Mutating a minibinder against a SnoaL-like protein

The target is a SnoaL-like domain-containing protein from Burkholderiaceae.

Target sequence: MSEPNDRTQANADIARIRELIEAWRQAVLAKDVDALLKHYAPDVVVFDVVPPASVAGLAHYRENWQRWFDSMKGPLTFEMREVEVAASGDLAYAHSVNHVAVGEQEDIVRATVCFRKIDGDWRVVHEHASVPLMMDMDPDETS

Starting binder sequence: GEEQRRKVAEIRVLLSALLKPPFKKGLAINYFLDLTKETLKAVDADPSSVSDQILDDVLAHLRTIYSAYQPEKAEYDANN

Folding the sequences together gives this model.
């Protein structure tokens, strides 16, 4: 197949993944665990911002999301910034800088999400989220 | 057992320290501290209900957070 078809397919894949990410964000705002996990692989591996070091499998990750939603005191805001997506063949990744707040508490959560195209559908197979330990991001903040 | 009691004791000390000034905490760390409180309640109700691995993960995470905040703690102590 010629080079133009490869570029057209890559652009289509990136557009589709951006749609999945937005649907995911809307599901998070709705606190709808089923909707937000709709496009995850059953054997997804997640490195989350709280222990344990690794979460294996969709059932465990579903429980973690439900627990967090149930714990919330106040309105949830979830803004994804600097969203970048790359796709080649059946593999893709995205990363973003997420501004997340619940009530008066807030964080900047850096996320990397890895996708595999399985039977024509893009599925999340790995997700890595982190927060900085230093709130102002200045390691010399001793003033 | 004795080893579990030692881990729980250190967890309690670190948790208590991190809940006090001057430690500024974002959403994720505050949520983790809340989960730690729930873990300690579970241990109090039934020590066998919480695995050593869970306690190890919680303790390691607490130690990391506590260590990262030491410069801020030193500055607070000097000013108060």
């Amino acid at each position: 197949m010629s080079e133009p078809n490869d570029r057209t397919q890559a652009n289509a894949d990136i557009a589709r993944i951006r749609e999945l990410i937005e649907a995911w964000r809307q599901a998070v705002l709705a606190k709808d665990v089923d909707a937000l996990l709709k496009h995850y692989a059953p054997d997804v591996v997640v490195f989350d911002v709280v222990p344990p070091a690794s979460v294996a499998g969709l059932a465990h990750y579903r429980e973690n999301w439900q627990r967090w939603f149930d714990s919330m005191k106040g309105p949830l805001t979830f803004e994804m910034r600097e969203v970048e997506v790359a796709a080649s063949g059946d593999l893709a990744y995205a990363h973003s800088v997420n501004h997340v707040a619940v009530g008066e508490q807030e964080d900047i959560v850096r996320a990397t999400v890895c996708f595999r195209k399985i039977d024509g559908d893009w599925r999340v197979v790995h997700e890595h989220a982190s927060v900085p330990l230093m709130m102002d991001m200045d390691p010399d903040e001793t003033s | 057992g004795e080893e579990q009691r030692r881990k729980v004791a250190e967890i309690r000390v670190l948790l208590s320290a991190l809940l006090k000034p001057p430690f500024k905490k974002g959403l994720a760390i505050n949520y983790f501290l809340d989960l730690t409180k729930e873990t300690l309640k579970a241990v109090d109700a039934d020590p066998s209900s919480v695995s050593d691995q869970i306690l190890d993960d919680v303790l390691a995470h607490l130690r990391t957070i506590y260590s990262a905040y030491q410069p801020e703690k030193a500055e607070y102590d000097a000013n108060n």

Every structure and every effect on binding described here is computed, not measured.

We begin with the binder's Tyr31, which sits in helix 2 and rests against the target's Trp68. Is predicted binding gained or reduced with Y31A? Greatly reduced. The mutant cannot be placed on the target with any confidence, which suggests that the aromatic ring supplies packing that a methyl group cannot replace. The starting design remains the template, meaning the best design so far, on which the next mutant is built.

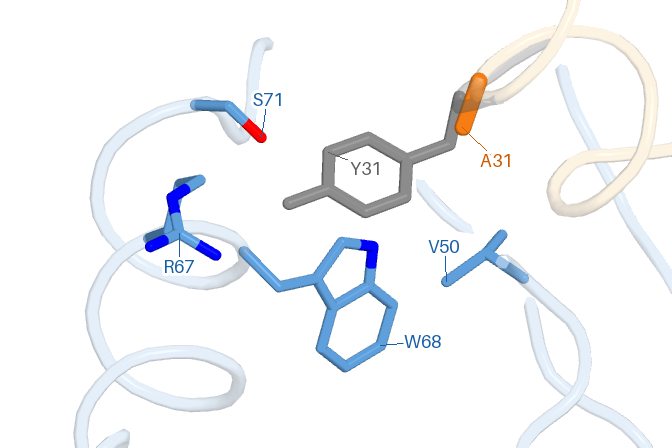
Y31A, with the old side chain in gray, the new one in orange, and the target's Val50, Arg67, Trp68 and Ser71 in blue. Dashes in these pictures mark polar contacts in a single prediction; some don't hold up in repeat predictions, and the text doesn't count them.

In the same helix, the binder's Leu27 lies against target strand residues Val100, Val102 and Gln105 through Asp107, and its backbone hydrogen bonds to Glu106 and Asp107. In what direction, if any, would L27N move modelled binding? Sharply downward. Again no reliable pose emerges, and the template stays. A polar amide is probably a poor partner for the target's valines.

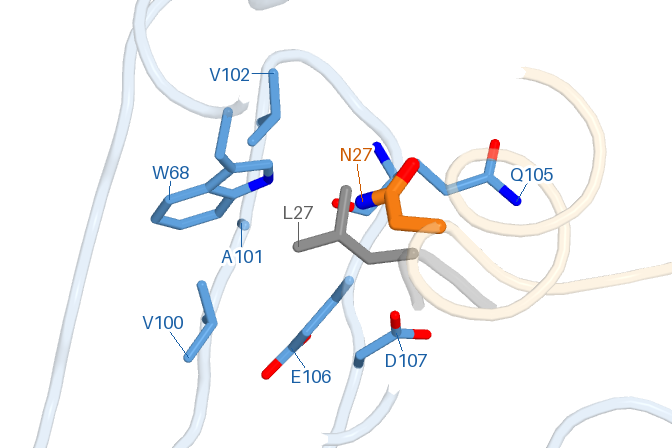
L27N among target residues including Val100, Val102, Glu106 and Asp107.

Next door, the binder's Ala28 touches the target's Val49 and Val131, with a backbone hydrogen bond to Asp107. Is the binder worse after A28F? No, it is predicted to bind better, and this mutant becomes the template. Phe28 keeps those contacts and also reaches the target's Trp68, Val100, Asp107 and Val109. The ring appears to fill a largely hydrophobic hollow that alanine leaves mostly empty.

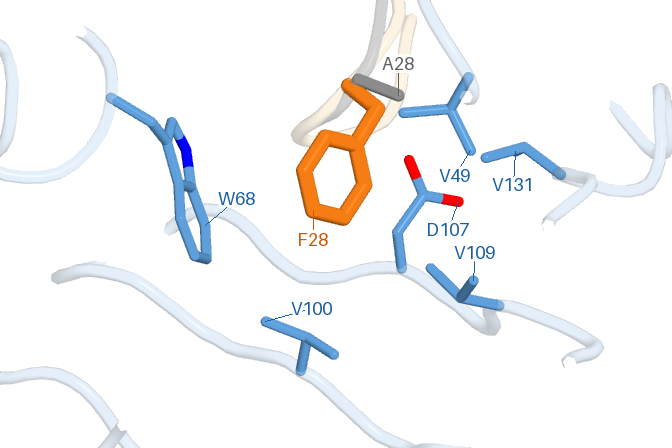
A28F with the target's Val49, Trp68, Val100, Asp107, Val109 and Val131.

The binder's Lys73, in helix 3, has no consistent partner on the target. Suppose a colleague thinks K73R weakens binding: do the predictions agree? No, they show comparable binding, and we keep lysine. Arginine finds no lasting contact either, so exchanging one positive side chain for another presumably changes little.

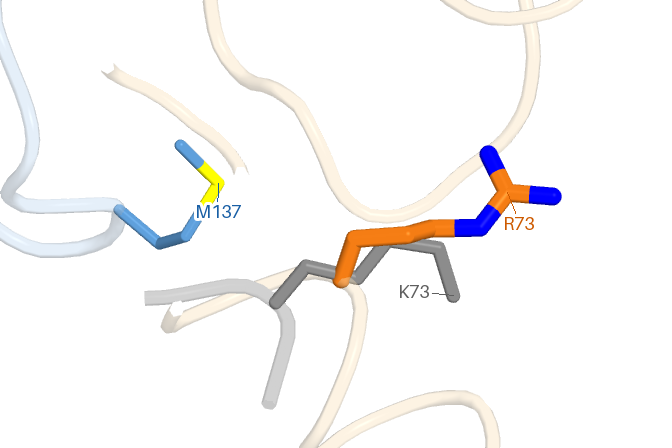
K73R with the target's Met137.

Also in binder helix 3, Glu72 grazes the target's Met135 and Met137, while Tyr76 leans on the target's Met137 and Thr142. So, E72D+Y76F: good idea or bad idea? Neither, really. Computed binding holds steady, and the template is unchanged. Neither new residue holds a contact, and the binder's Tyr69 leaves the target's Met135, so these interactions seem to contribute little in this design.

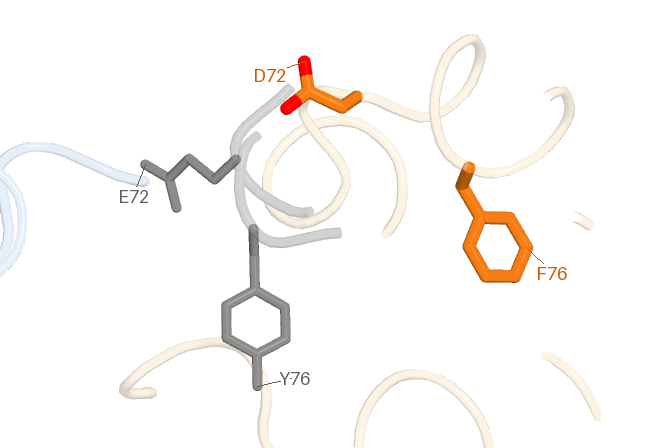
E72D+Y76F, with the old binder laid onto the new pose and no target residue close enough to draw.

Earlier in helix 3, the binder's Ile54 only brushes the target's Pro52. Is binding gained or reduced with I54Y? Gained, by prediction, and Tyr54 is carried forward. It settles against the target's Pro51 and Pro52. Elsewhere, binder His61 gains a hydrogen bond to the backbone of target Val49, while binder Tyr69 loses target Met135. Aromatic rings stack well on proline rings, which may explain the gain.

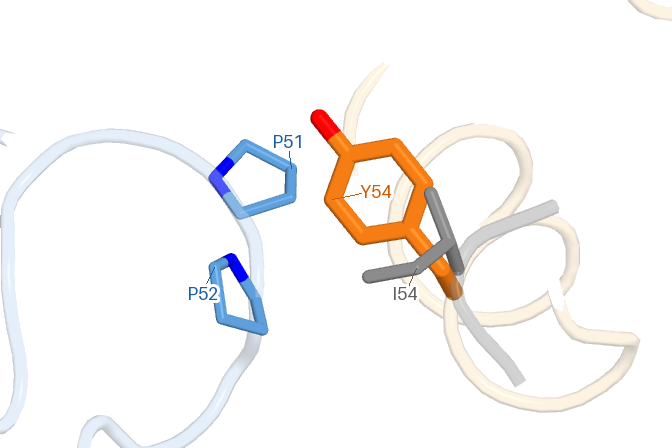
I54Y beside the target's Pro51 and Pro52.

Return to the binder's Leu27, which covers the target's Val100 through Val102 and Gln105 through Asp107. Which way, if any, would L27I move binding? It is expected to stay put, so leucine remains. Isoleucine covers the same residues, although the backbone hydrogen bond to target Glu106 disappears, as does binder Asn30's packing against target Gln105. Set beside the asparagine result, this suggests that hydrophobic bulk matters more here than exact branching.

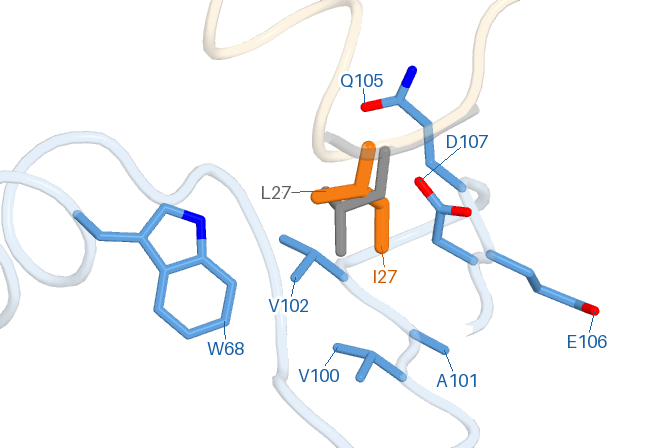
L27I among target residues including Val100, Ala101, Val102 and Glu106.

In the current template, the binder's Tyr31 contacts the target's Trp68 and Ser71 and hydrogen bonds to the backbone of that tryptophan. Does Y31T make a worse binder than the template? Yes, it is modelled to bind worse and is set aside. Thr31 scarcely reaches the tryptophan, and binder Asn30 loses a hydrogen bond to target Gln105. A hydroxyl is apparently not enough without the ring's length and surface.

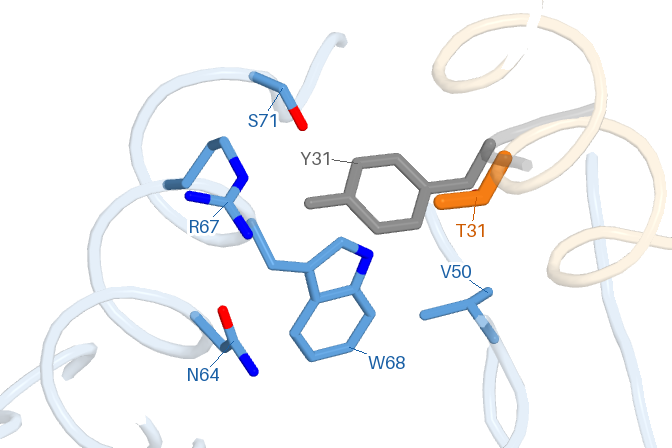
Y31T with the target's Val50, Asn64, Arg67, Trp68 and Ser71.

The binder's Asp57, in helix 3, sits against the target's Pro52 and Ala53 and hydrogen bonds to the latter's backbone. Would a colleague be right to expect poorer binding from D57I? Yes, predicted binding falls, so aspartate stays. Ile57 touches the target's Pro51 instead, and binder His61 loses its bond to target Val49. A carboxylate can accept a hydrogen bond from a backbone amide and a hydrocarbon cannot, a likely reason for the drop.

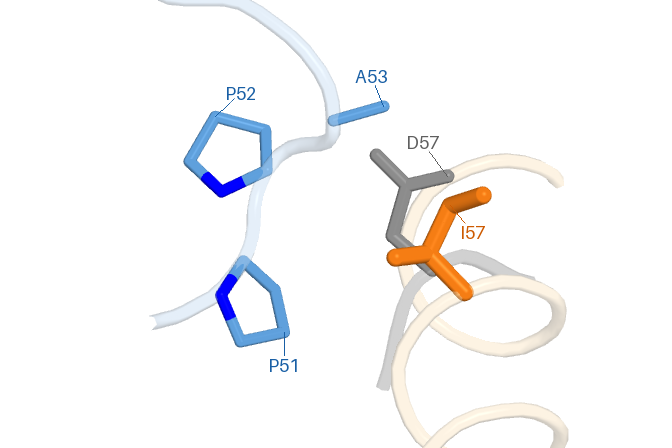
D57I beside the target's Pro51, Pro52 and Ala53.

Neither Pro21, in the binder's loop before helix 2, nor its Glu72 in helix 3 has a stable target contact at this stage. Is P21A+E72A a good idea or a bad one? A good one: predicted affinity rises, and both mutations join the template. Ala21 makes no lasting contact, but Ala72 meets the target's Met135. The binder's Pro22 now lies against target Met137 and Pro139 and forms a backbone hydrogen bond with target Asp138, although binder Asn30 and His61 lose their hydrogen bonds. Removing a proline may let the loop settle differently, and alanine may suit a methionine neighbour better than glutamate does, but neither mutation can be credited alone.

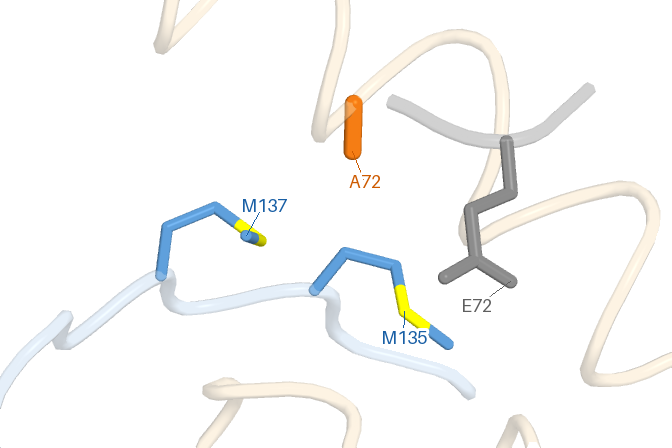
E72A with the target's Met135 and Met137, the old binder laid onto the new pose.

In helix 1, the binder's Leu19 hydrogen bonds through its backbone to the target's Ser143. Do we gain or lose binding with L19K? Neither; the prediction is essentially unchanged, and leucine is retained. Lys19 rests against the same serine, while binder Lys73 parts from target Met137. The interface does not seem to depend on this leucine side chain.

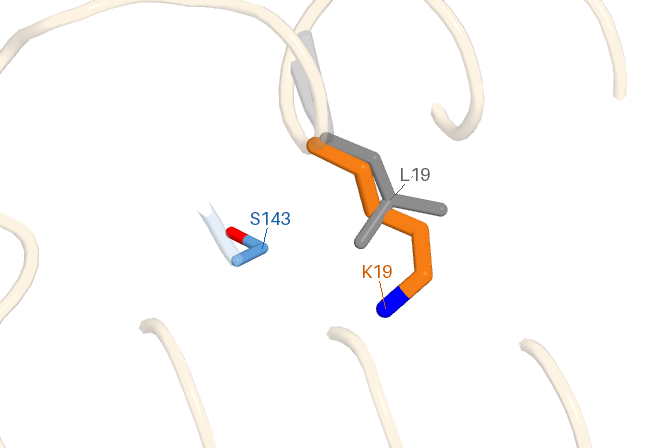
L19K beside the target's Ser143.

Now take the binder's Leu27, on the target patch around Val100 and Val102, together with its Val58, which touches the target's Pro51 from helix 3. In what direction, if any, would L27R+V58W move binding? Far downward in the computed comparison, so neither is kept. Arg27 reaches the target's Trp68 and hydrogen bonds to its Ser71 and Gln105, but gives up packing that includes Val100 and Ala101. Trp58 still meets target Pro51, while binder Tyr54 loses it. A charge on the hydrophobic patch, crowding at the proline, or both could be responsible. Notice that new hydrogen bonds do not guarantee a better design.

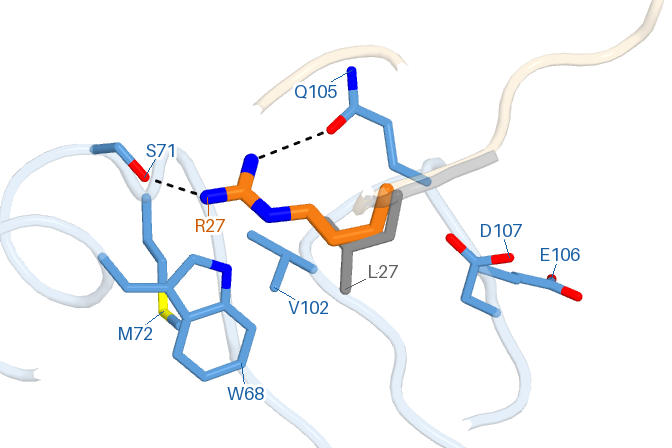
L27R among target residues including Trp68, Ser71, Val102 and Gln105.

The binder's Tyr31 now nestles against the target's Val50, Trp68 and Ser71, and binder Ala72 against target Met135. Is the binder worse after Y31D+A72Y? Yes, it is predicted to bind far worse, and the template stands. Asp31 trades the ring's contacts for a salt bridge with the target's Arg67. Tyr72 touches target Met135 and Met137, while binder Ala68 loses Met135. Given the alanine and threonine results, the missing ring at position 31 is the likely culprit, though Tyr72 may share the blame.

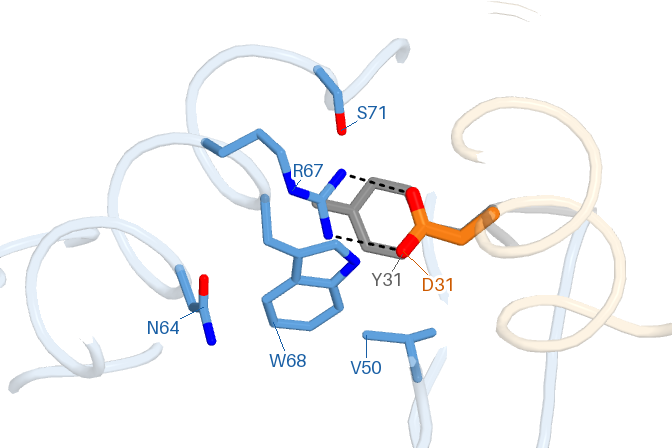
Y31D with the target's Val50, Asn64, Arg67, Trp68 and Ser71.

The binder's Thr64, in helix 3, makes only glancing contact with the target's Leu133. Is it true, as our colleague suspects, that T64F binds more poorly? No, modelled binding is comparable, and threonine stays. Phe64 does pack against that leucine, and the contacts do not explain why this brings no benefit.

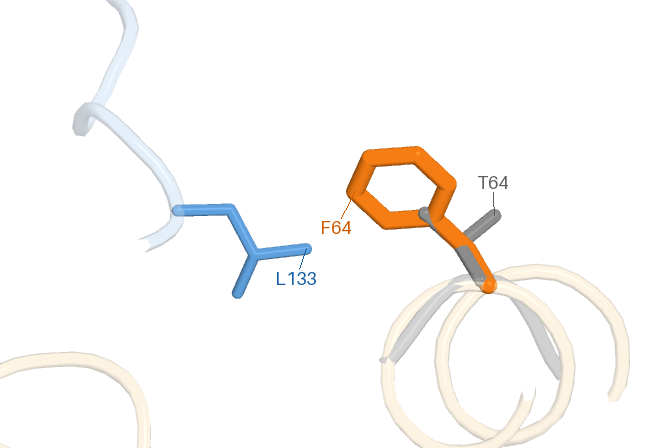
T64F beside the target's Leu133.

Near the end of helix 3, the binder's Ala78 has no regular contact with the target. What about A78D, good idea or bad? Neither, as expected binding holds level, and we keep the template. Asp78 finds no partner either, so it probably faces solvent. Binder Lys25 loses its hydrogen bond to target Ser143, and binder Leu35 its contact with target Arg67, at no evident cost.

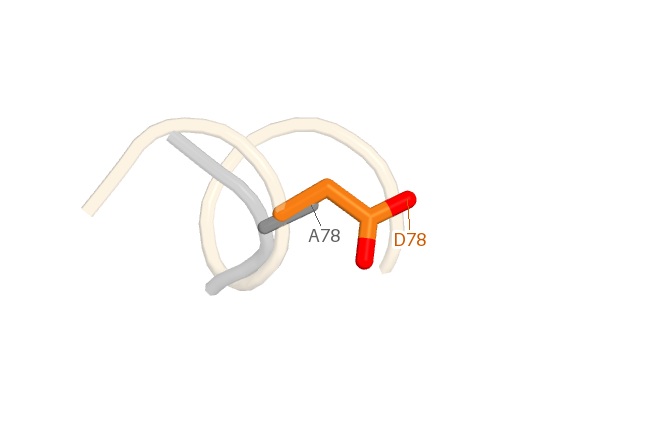
A78D, with no target residue near enough to draw.

Consider again the binder's Thr64, at the fringe of the target's Leu133. Is binding gained or reduced with T64V? Neither; it is computed to be about the same, and the mutation is not adopted. Valine, similar in shape, skims the leucine just as lightly. Together with phenylalanine, it suggests a tolerant position where the hydroxyl is dispensable.

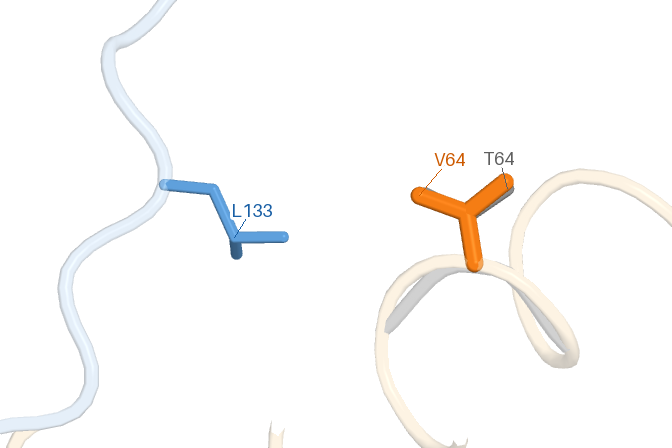
T64V beside the target's Leu133.

The binder's loop residue Phe23 lies against the target's Met135 and Met137, and binder Val58 against target Pro51. Where, if anywhere, would F23Y+V58E move predicted binding? Downward, so both are left behind. Tyr23 keeps those methionines and adds target Met134, and Glu58 still touches the proline, but the binder's Pro22, Ala68 and Lys73 lose packing along the target's methionine-rich loop. Both mutations bring polarity to nonpolar contacts, which may be the cost, though we cannot separate their effects.

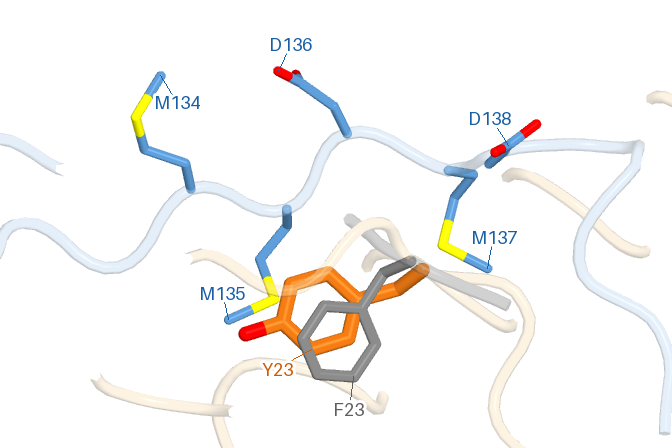
F23Y with the target's Met134, Met135, Asp136, Met137 and Asp138.

In the same binder loop, Lys24 pairs its backbone with that of the target's Asp136 and lies against both Asp136 and Asp138. Does K24R leave us with a worse binder? No, it is predicted to bind about equally, and lysine stays. Arg24 keeps the backbone hydrogen bond but not the packing, which implies that this packing is not critical.

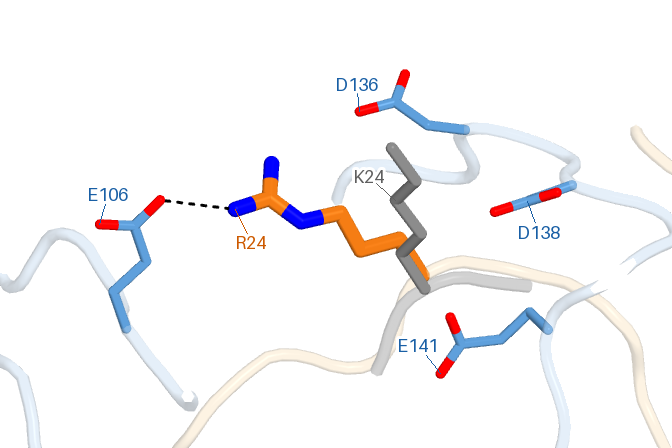
K24R with the target's Glu106, Asp136, Asp138 and Glu141.

The binder's Pro22 rests on the target's Met137 and Pro139 and shares a backbone hydrogen bond with target Asp138. Our colleague thinks P22W binds more poorly than the template; is that so? Yes, according to the prediction, and proline is kept. Trp22 retains only the Pro139 contact. Binder Lys24 also loses its backbone bond to target Asp136, while binder Lys25 gains one to target Glu106. Proline's compact, rigid ring probably holds the loop in a shape that matches the target's backbone.

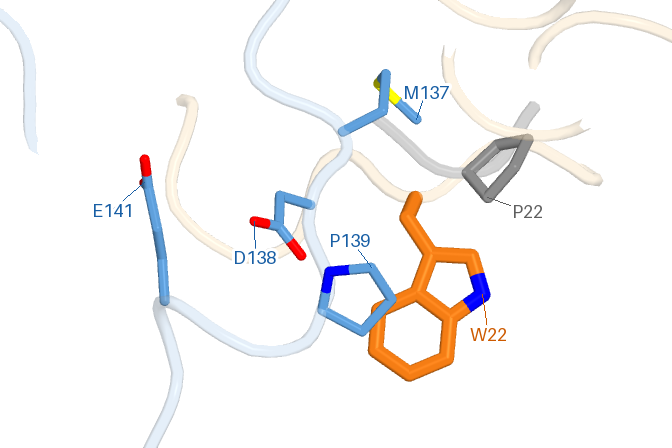
P22W with the target's Met137, Asp138, Pro139 and Glu141.

The best design of the series carries A28F+I54Y+P21A+E72A. It is predicted to bind far better than the starting design, and its interface is modelled with confidence.

Final binder sequence: GEEQRRKVAEIRVLLSALLKAPFKKGLFINYFLDLTKETLKAVDADPSSVSDQYLDDVLAHLRTIYSAYQPAKAEYDANN

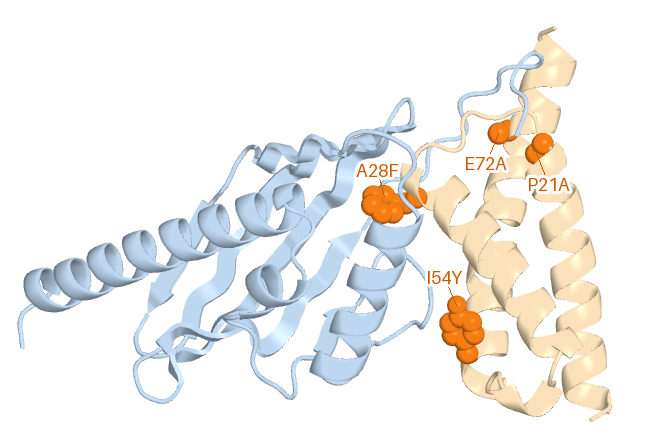
The whole final complex, with the target in pale blue, the binder in pale orange, and side chains that differ from the start as orange spheres.

What, then, does this target want from a binder? The predictions favor a hydrophobic anchor on binder helix 2. Position 27 takes leucine or isoleucine against the target's Val100 and Val102. Position 28 does better with phenylalanine than alanine, reaching among the target's valines and Trp68. Position 31 wants tyrosine, which both packs against that tryptophan and hydrogen bonds to its backbone.

Around this anchor, they favor tyrosine at binder position 54 against the target's Pro51 and Pro52, and aspartate at 57 to bond with the backbone of target Ala53. Along the target's loop from Met135 to Pro139, they favor proline at binder position 22, with alanines at 21 and 72 supported only as a pair. Binder positions 19, 24, 64, 73, 76 and 78 tolerate the mutations tried without predicted gain.

The predictions argue against small side chains at binder position 31, a polar amide at 27, a hydrocarbon at 57 and a bulky replacement for Pro22. Charge at 27 or 31, tryptophan or glutamate at 58, and tyrosine at 23 also call for caution, although that evidence comes only from double mutants.